Mutating a minibinder against a Methylobacteriaceae head-tail connector protein

The target, a head-tail connector protein from Methylobacteriaceae, or possibly one domain of it: MPTPLEAFKVHMNIPAEDTADDLALQQKLEVATAWVGNIVGGPVTDTDPAPIHEACRMLAAHLFESREATLIGITAQELPFGVLDLLDPYRAWY

The starting binder, 85 residues long: SKKDEIREILKELGKEVEDGDDDDSDAVLAELFILFLALLAGLITPEEFKKRAKKKIKKNKKKIKKEKFSTLLEAMFIILQRAFS

Predicted starting complex, target first:
């Protein structure tokens, strides 16, 4: 049974042996998962339905790719109003 | 109720999506999910969520794979049920 990070790397199309981004990927997955948990009033766990975990991976992928875009000088101007405010508390992980 | 209002908005959004190309859908879907989380966190109203979600779907109609959107919509309904339980 794959770990959450292993499943996330499959989602990102990153080979298991490519560990260069594992820490960053793990951090974004943890942030996304915690954010969803805070909204629903309890942690997201292994017993949650597959759609919840897929949504968490979609969010984590977006957070990871936004970090990459910022690092290469691309602005977040295309994000909807208010979205950057939701992400600001989590930037300490970046 | 606010839960019922949001549920009806999600049902309406489900009717707006046509099957498109999935090469670009991940970013659009993530942005829709973030907008939904902002709604539940109280940062925007249901009316503002509906307006912005419909605009984003309409602008990206050809980029949204219906199968992936249906999965996200299922997640949104589950999250909504839990948030108001």
């Amino acid at each position: 049974m794959p770990t959450p990070l292993e499943a996330f790397k499959v989602h990102m199309n990153i080979p298991a042996e490519d560990t260069a981004d594992d820490l960053a990927l793990q951090q974004k997955l943890e942030v996304a998962t915690a954010w969803v948990g805070n909204i629903v009033g309890g942690p997201v766990t292994d017993t949650d339905p597959a759609p919840i975990h897929e949504a968490c991976r979609m969010l984590a992928a977006h957070l990871f790719e936004s970090r990459e875009a910022t690092l290469i000088g691309i602005t977040a101007q295309e994000l909807p109003f208010g979205v950057l405010d939701l992400l600001d508390p989590y930037r300490a992980w970046y | 109720s606010k839960k019922d209002e949001i549920r009806e908005i999600l049902k309406e959004l489900g009717k707006e999506v046509e099957d498109g190309d999935d090469d670009d859908s991940d970013a659009v879907l993530a942005e829709l999910f973030i907008l939904f989380l902002a709604l539940l966190a109280g940062l925007i109203t249901p009316e503002e969520f509906k307006k912005r979600a419909k605009k984003k779907i309409k602008k990206n109609k050809k980029k949204i794979k219906k199968e992936k959107f249906s999965t996200l919509l299922e997640a949104m309904f589950i999250i909504l049920q839990r948030a108001f339980s």

The site is largely helical and hydrophobic. The binder's helix 2 lies against target Trp35, Val36, Ile39, Ala55, Met58, Leu59 and His62. Its helix 4 covers target Val40, Pro49, Pro51 and Ile52, and also meets Met58 and the acidic Asp48 and Glu54.

All structures and binding effects described here are computed, and none has been measured. Each step mutates the best binder so far, called the reference, and is judged against it.

1. What do E31V and E74N do? Binder Glu31 in helix 2 rests against target His62, and binder Glu74 in helix 4 against target Pro51. Prediction: The variant is expected to be a weaker binder, so the starting design remains the reference. Asn74 keeps the proline contact, but Val31 leaves the histidine and only grazes target Glu78 and Leu79. Valine may be too short to replace glutamate here, though either mutation could be responsible.

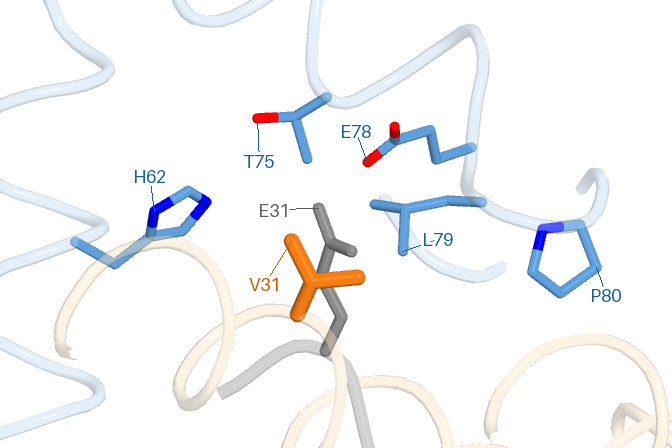
E31V near target His62, Glu78 and Leu79, with the old side chain gray, the new one orange and target residues blue. Throughout, dashed lines are the polar contacts of just the one model drawn; only those that persist from model to model count as bonds in the text.

2. What if A30L enlarges the helix 2 alanine touching target His62, while E74R reverses the charge beside target Pro51? Prediction: Computed affinity falls sharply, and both mutations are dropped. The binder can no longer be placed reliably, so its new contacts are unknown. Leucine may crowd a spot sized for a methyl group, or the charge reversal may be costly.

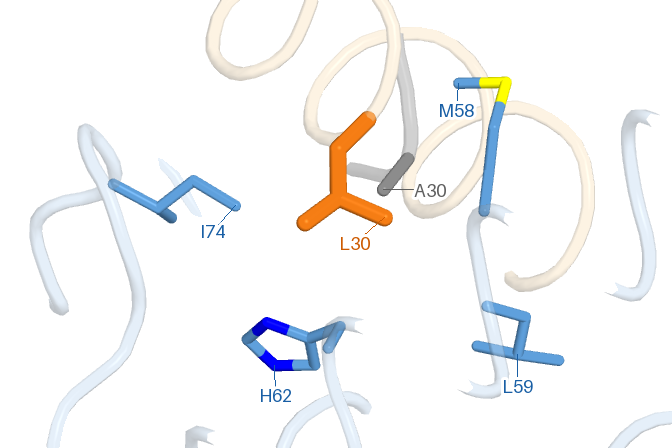
A30L with target Met58, Leu59 and His62.

3. How do L40W and A41M fare? In helix 2, binder Leu40 leans on target Ile39, which binder Ala41 only brushes. Prediction: A much weaker binder is expected, and the reference stands. No dependable binding arrangement emerges. Adjacent bulky side chains plausibly need more room than the surface around target Ile39 allows.

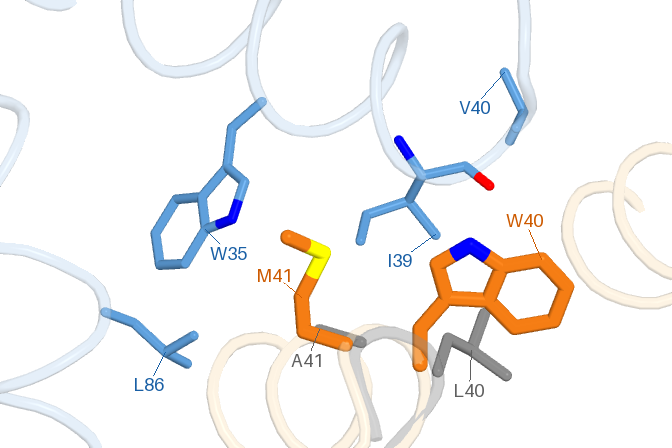
L40W and A41M overlaid on the reference pose, near target Trp35, Ile39 and Val40.

4. What follows from L72K and I78D in helix 4? Binder Leu72 contacts target Met58, and binder Ile78 covers target Pro49, Pro51 and Ile52. Prediction: Modelled affinity falls steeply, and the pair is discarded. The complex is too uncertain to show contacts. Both mutations put charges against nonpolar surface, where shedding their surrounding water probably costs more than any new interaction repays.

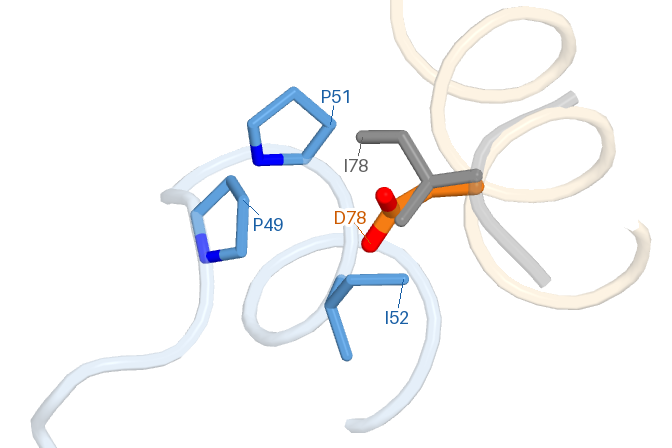
I78D overlaid on the reference pose, with target Pro49, Pro51 and Ile52.

5. What happens with A27E and L37A in helix 2? Binder Ala27 just reaches target His62, while binder Leu37 sits against target Trp35 and Ile39. Prediction: The variant is expected to bind far more weakly and is set aside. Its position on the target is unresolved. Shortening the leucine likely removes useful hydrophobic packing, although the added charge may contribute.

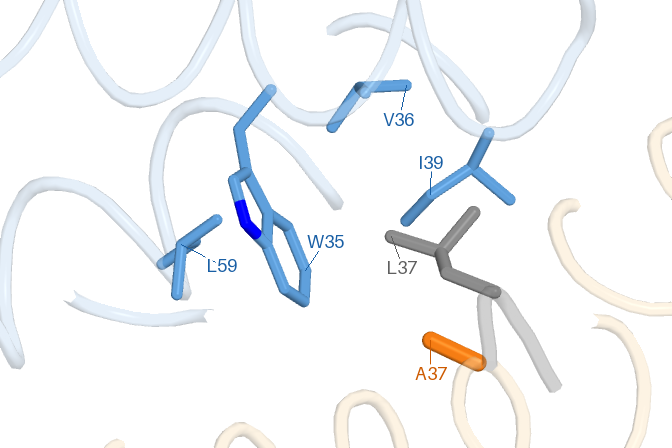
L37A among target Trp35, Val36, Ile39 and Leu59.

6. How does the binder respond to F33A and L72I? Its Phe33 in helix 2 nestles among target Val36, Ala55 and Leu59, and its Leu72 meets target Met58. Prediction: There is a large fall in predicted affinity, leaving the reference unchanged. With no trustworthy structure, the cause is an inference: removing the ring would leave a hydrophobic gap, a more drastic change than exchanging leucine for its isomer.

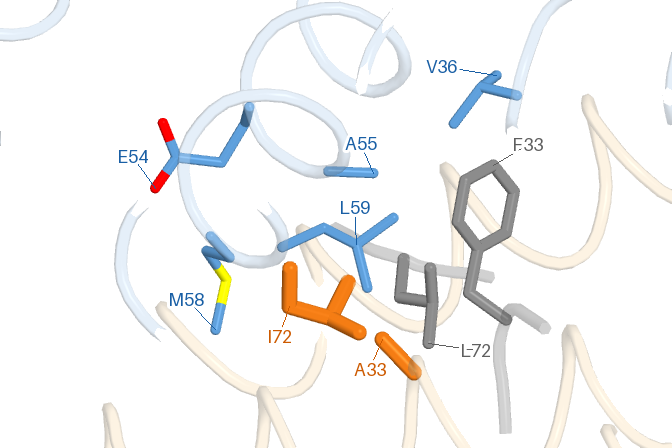
F33A and L72I with target Val36, Ala55, Met58 and Leu59.

7. What comes of placing aromatic rings on helix 4 with T71Y and I79F? Binder Thr71 touches target Pro51 and Glu54, and binder Ile79 touches target Val40 and Ile52. Prediction: This is expected to be a much weaker binder, and neither mutation stays. It finds no clear seat on the target. Either ring could be too large to let the helix lie close.

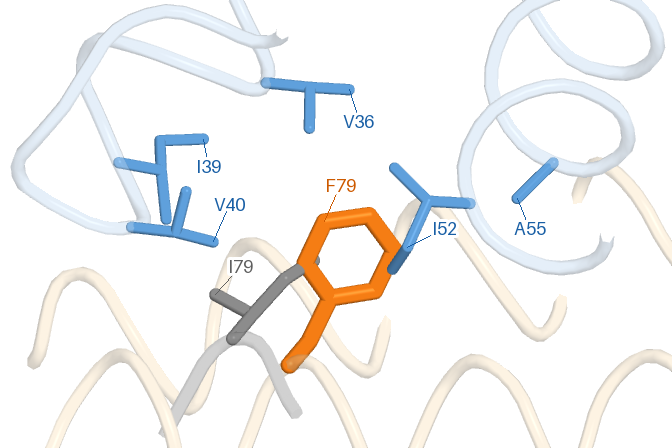
I79F beside target Val36, Val40 and Ile52.

8. What about a pair of lysines, A30K and E74K, replacing the alanine against target His62 and the glutamate against target Pro51? Prediction: Computed affinity falls far below that of the reference, still the starting design. New contacts cannot be assigned. As in step 2, a long side chain at binder position 30 accompanies a positive charge at 74, so crowding and charge remain entangled as explanations.

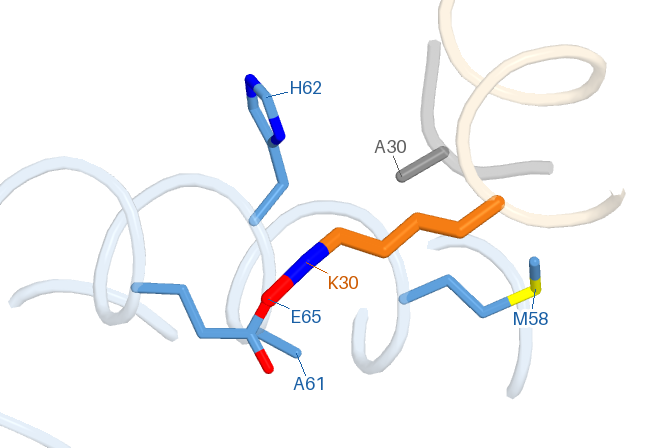
A30K near target Met58, His62 and Glu65.

9. What is the effect of trimming helix 2 with I34A and L40A? Binder Ile34 contacts target Leu59, and binder Leu40 contacts target Ile39. Prediction: Modelled affinity rises, and the variant becomes the reference. Each alanine keeps only a faint touch on its former partner, so the contacts do not explain the gain. Less bulk at one position may help the helix settle, even if the other mutation is neutral or costly.

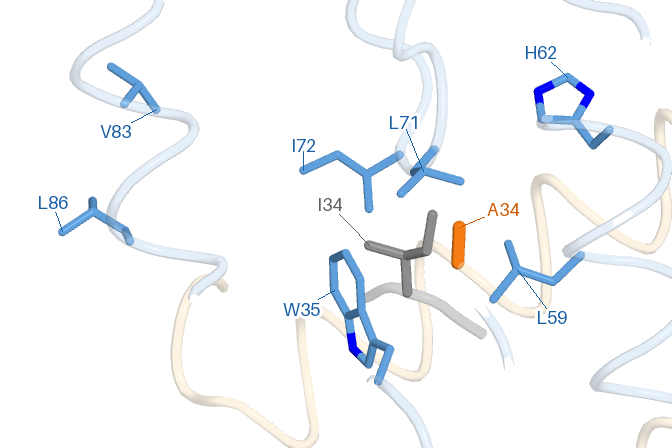
I34A with target Trp35, Leu59 and His62.

10. What do F33Y and A75V bring? Binder Phe33 lies among target Val36, Ala55 and Leu59, while binder Ala75 in helix 4 fits against target Pro51 and Ile52. Prediction: The result is expected to be a far weaker binder, so the step 9 design is retained. No credible complex is obtained. Tyrosine may bury a hydroxyl without a partner, and valine may overfill a close contact between helices.

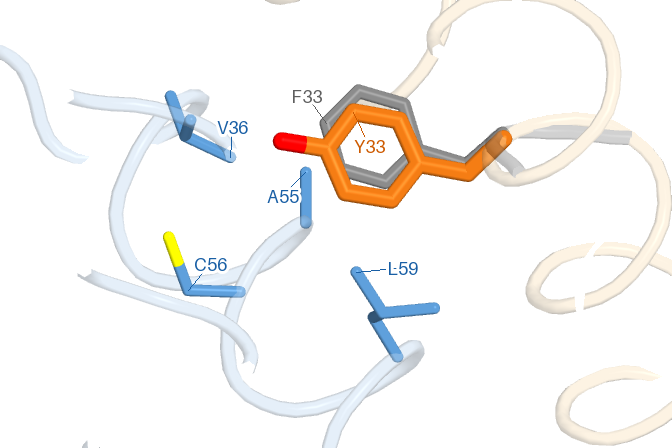
F33Y overlaid on the reference pose, with target Val36, Ala55, Cys56 and Leu59.

11. Where do L37V and R82N lead? Binder Leu37 spans target Trp35, Val36 and Ile39. In helix 4, binder Arg82 lies along target Val40 and forms a salt bridge with target Asp48. Prediction: Computed affinity falls heavily, and the pair is not kept. The binding geometry is uncertain, but lost reach is a plausible cause at both positions, and neutral asparagine cannot form a salt bridge.

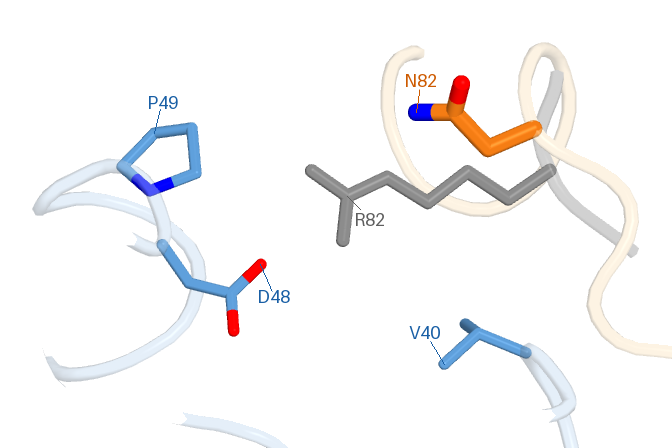
R82N overlaid on the reference pose, near target Val40, Asp48 and Pro49.

12. What if A34I returns isoleucine to helix 2, together with I79L? Binder Ala34 skims target Leu59, and binder Ile79 contacts target Val40 and Ile52. Prediction: A stronger binder is expected, and both mutations enter the reference. Ile34 engages target Trp35 and Leu59, while Leu79 keeps its predecessor's partners. Binder Leu72 and Ala83 gain contact with target Met58 and Val40 respectively, though binder Phe33 loses target Leu59. Fuller hydrophobic coverage may explain the gain, with neither mutation isolated.

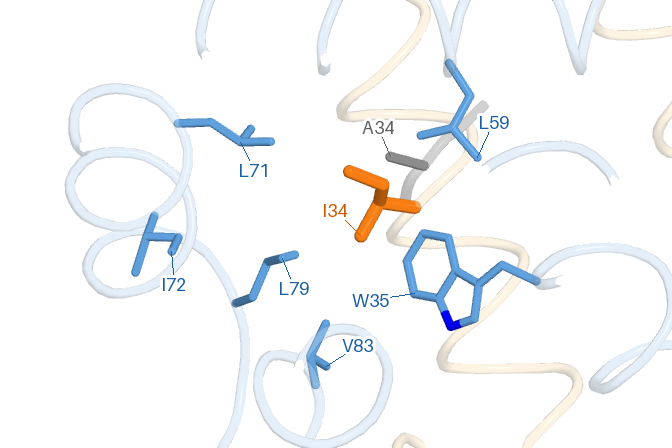
A34I with target Trp35, Leu59 and Val83.

13. How do D26Q and E31F in helix 2 play out? Binder Asp26 hydrogen-bonds to target His11, and binder Glu31 now sits near the like charge of target Glu78. Prediction: Modelled affinity is about level, so the reference stays. Phe31 rests against target Glu78 and Leu79, while Gln26 scarcely reaches the histidine. Added packing and relief of repulsion may offset the lost hydrogen bond.

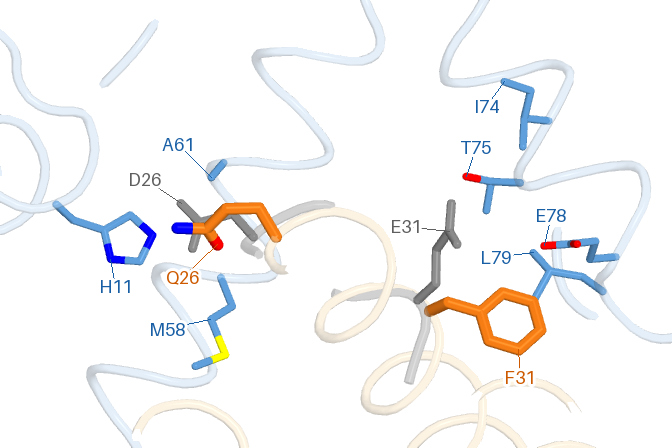
D26Q and E31F with target His11, Glu78 and Leu79.

14. What happens when I34A is paired with E74F? Binder Ile34 touches target Trp35 and Leu59, and binder Glu74 touches target Pro51. Prediction: Computed affinity falls, and neither mutation is adopted. Phe74 still meets the proline, but Ala34 has no lasting contact. The binder shifts, and its Leu72 parts from target Met58. Taken with step 12, this suggests that Ile34 is useful and that step 9 may have gained despite its removal, although E74F could also be at fault here.

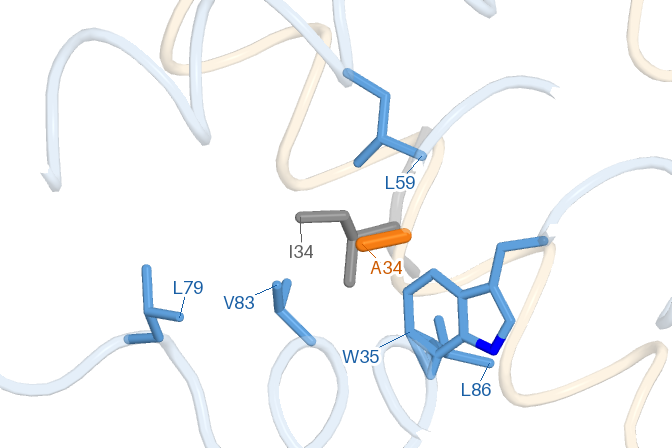
I34A near target Trp35, Leu59 and Leu79.

15. What do the polar mutations A27N and A83K do? Binder Ala27 in helix 2 lightly touches target His62, and binder Ala83 in helix 4 contacts target Val40. Prediction: The variant is expected to be a stronger binder and takes over as the reference. Asn27 hydrogen-bonds to the histidine, while Lys83 keeps the valine contact and hydrogen-bonds to the backbone of target Ile39. Binder Phe33, Ala41 and Leu79 also pick up target Leu59, Ile39 and Val36 respectively. The new bonds probably secure the edges of the patch and help its middle pack.

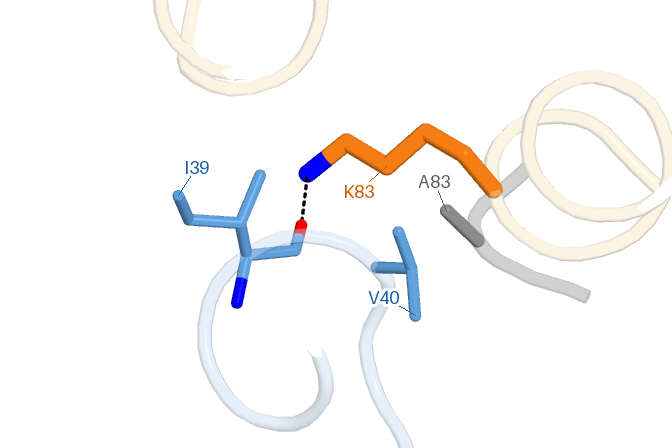
A83K beside target Ile39 and Val40.

16. What results from L29F and F33Y in helix 2? Binder Leu29 lies on target Met58, and binder Phe33 on target Val36, Ala55 and Leu59. Prediction: Modelled affinity falls a long way, and the step 15 design stays. The variant has no well-defined placement. This echoes step 10 and casts suspicion on a hydroxyl in a nonpolar pocket, though in both steps another mutation adds bulk.

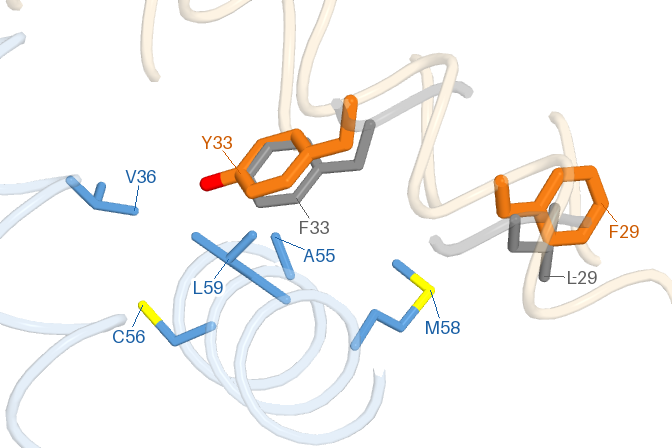
L29F and F33Y with target Val36, Ala55, Met58 and Leu59.

17. How do A30G and L37I compare with the reference? Binder Ala30 contacts target His62, and binder Leu37 contacts target Trp35, Val36 and Ile39. Prediction: A weaker binder is expected, and the mutations are left out. Gly30 only brushes target Met58, Leu59 and His62, and Ile37 retains just target Ile39. Binder Ala41 and Lys83 lose their packing against target Ile39 and Val40, while binder Leu72 and Arg82 gain target Ala55 and Val40. Glycine may loosen the helix, and isoleucine's branch near the backbone may fit less well than leucine's.

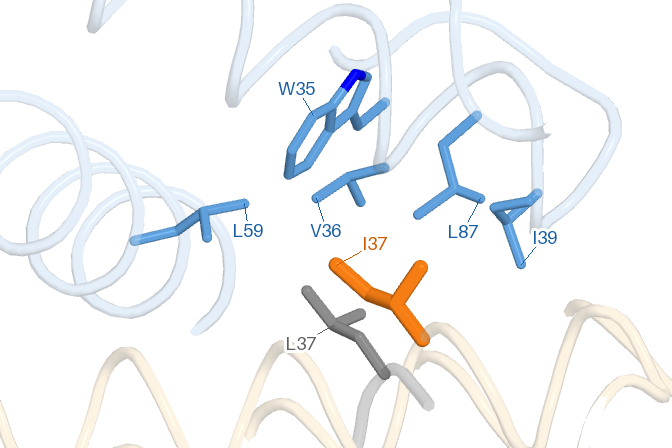
L37I among target Trp35, Val36 and Ile39.

The best design overall comes from step 15 and is expected to be a much stronger binder than the start. It carries A27N, L40A, I79L and A83K, with its original Ile34 restored.

Its sequence: SKKDEIREILKELGKEVEDGDDDDSDNVLAELFILFLALAAGLITPEEFKKRAKKKIKKNKKKIKKEKFSTLLEAMFILLQRKFS

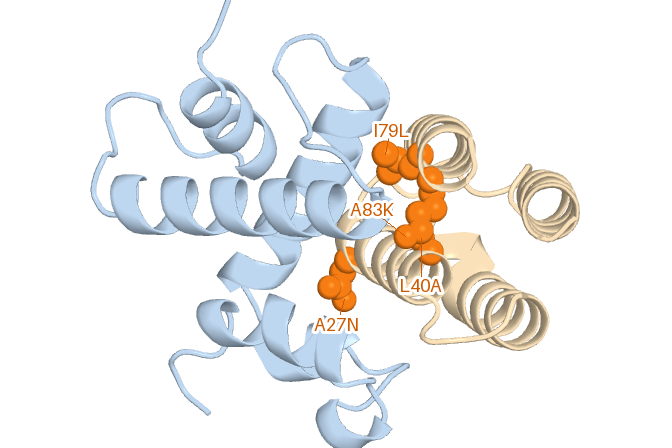
The whole final complex, with the target pale blue, the binder pale orange and side chains that differ from the start as orange spheres.

What does this target want from a binder? The predictions favor a closely fitted hydrophobic face on two helices. On binder helix 2, that means Phe33 against target Val36, Ala55 and Leu59, aliphatic Ile34 and Leu37 around target Trp35, and Leu29 on target Met58. On helix 4, Ile78 and Leu79 flank target Ile52, while Thr71 and Glu74 meet target Pro51. Alanine appears to suit binder positions 30, 40, 41 and 75. At the rim, the predictions favor polar side chains with definite partners: Asn27 for target His62, Arg82 for target Asp48, and Lys83 for the backbone of target Ile39.

Because the mutations come in pairs, each single-position preference is an inference. Within that limit, the predictions argue against charges at binder positions 72 and 78, added bulk at 29, 30, 40, 41, 71 and 75, and a ring at 79. They also disfavor removing or hydroxylating the binder's Phe33 ring, shortening or reshaping its Leu37, replacing its Glu74, and giving up its Arg82 salt bridge.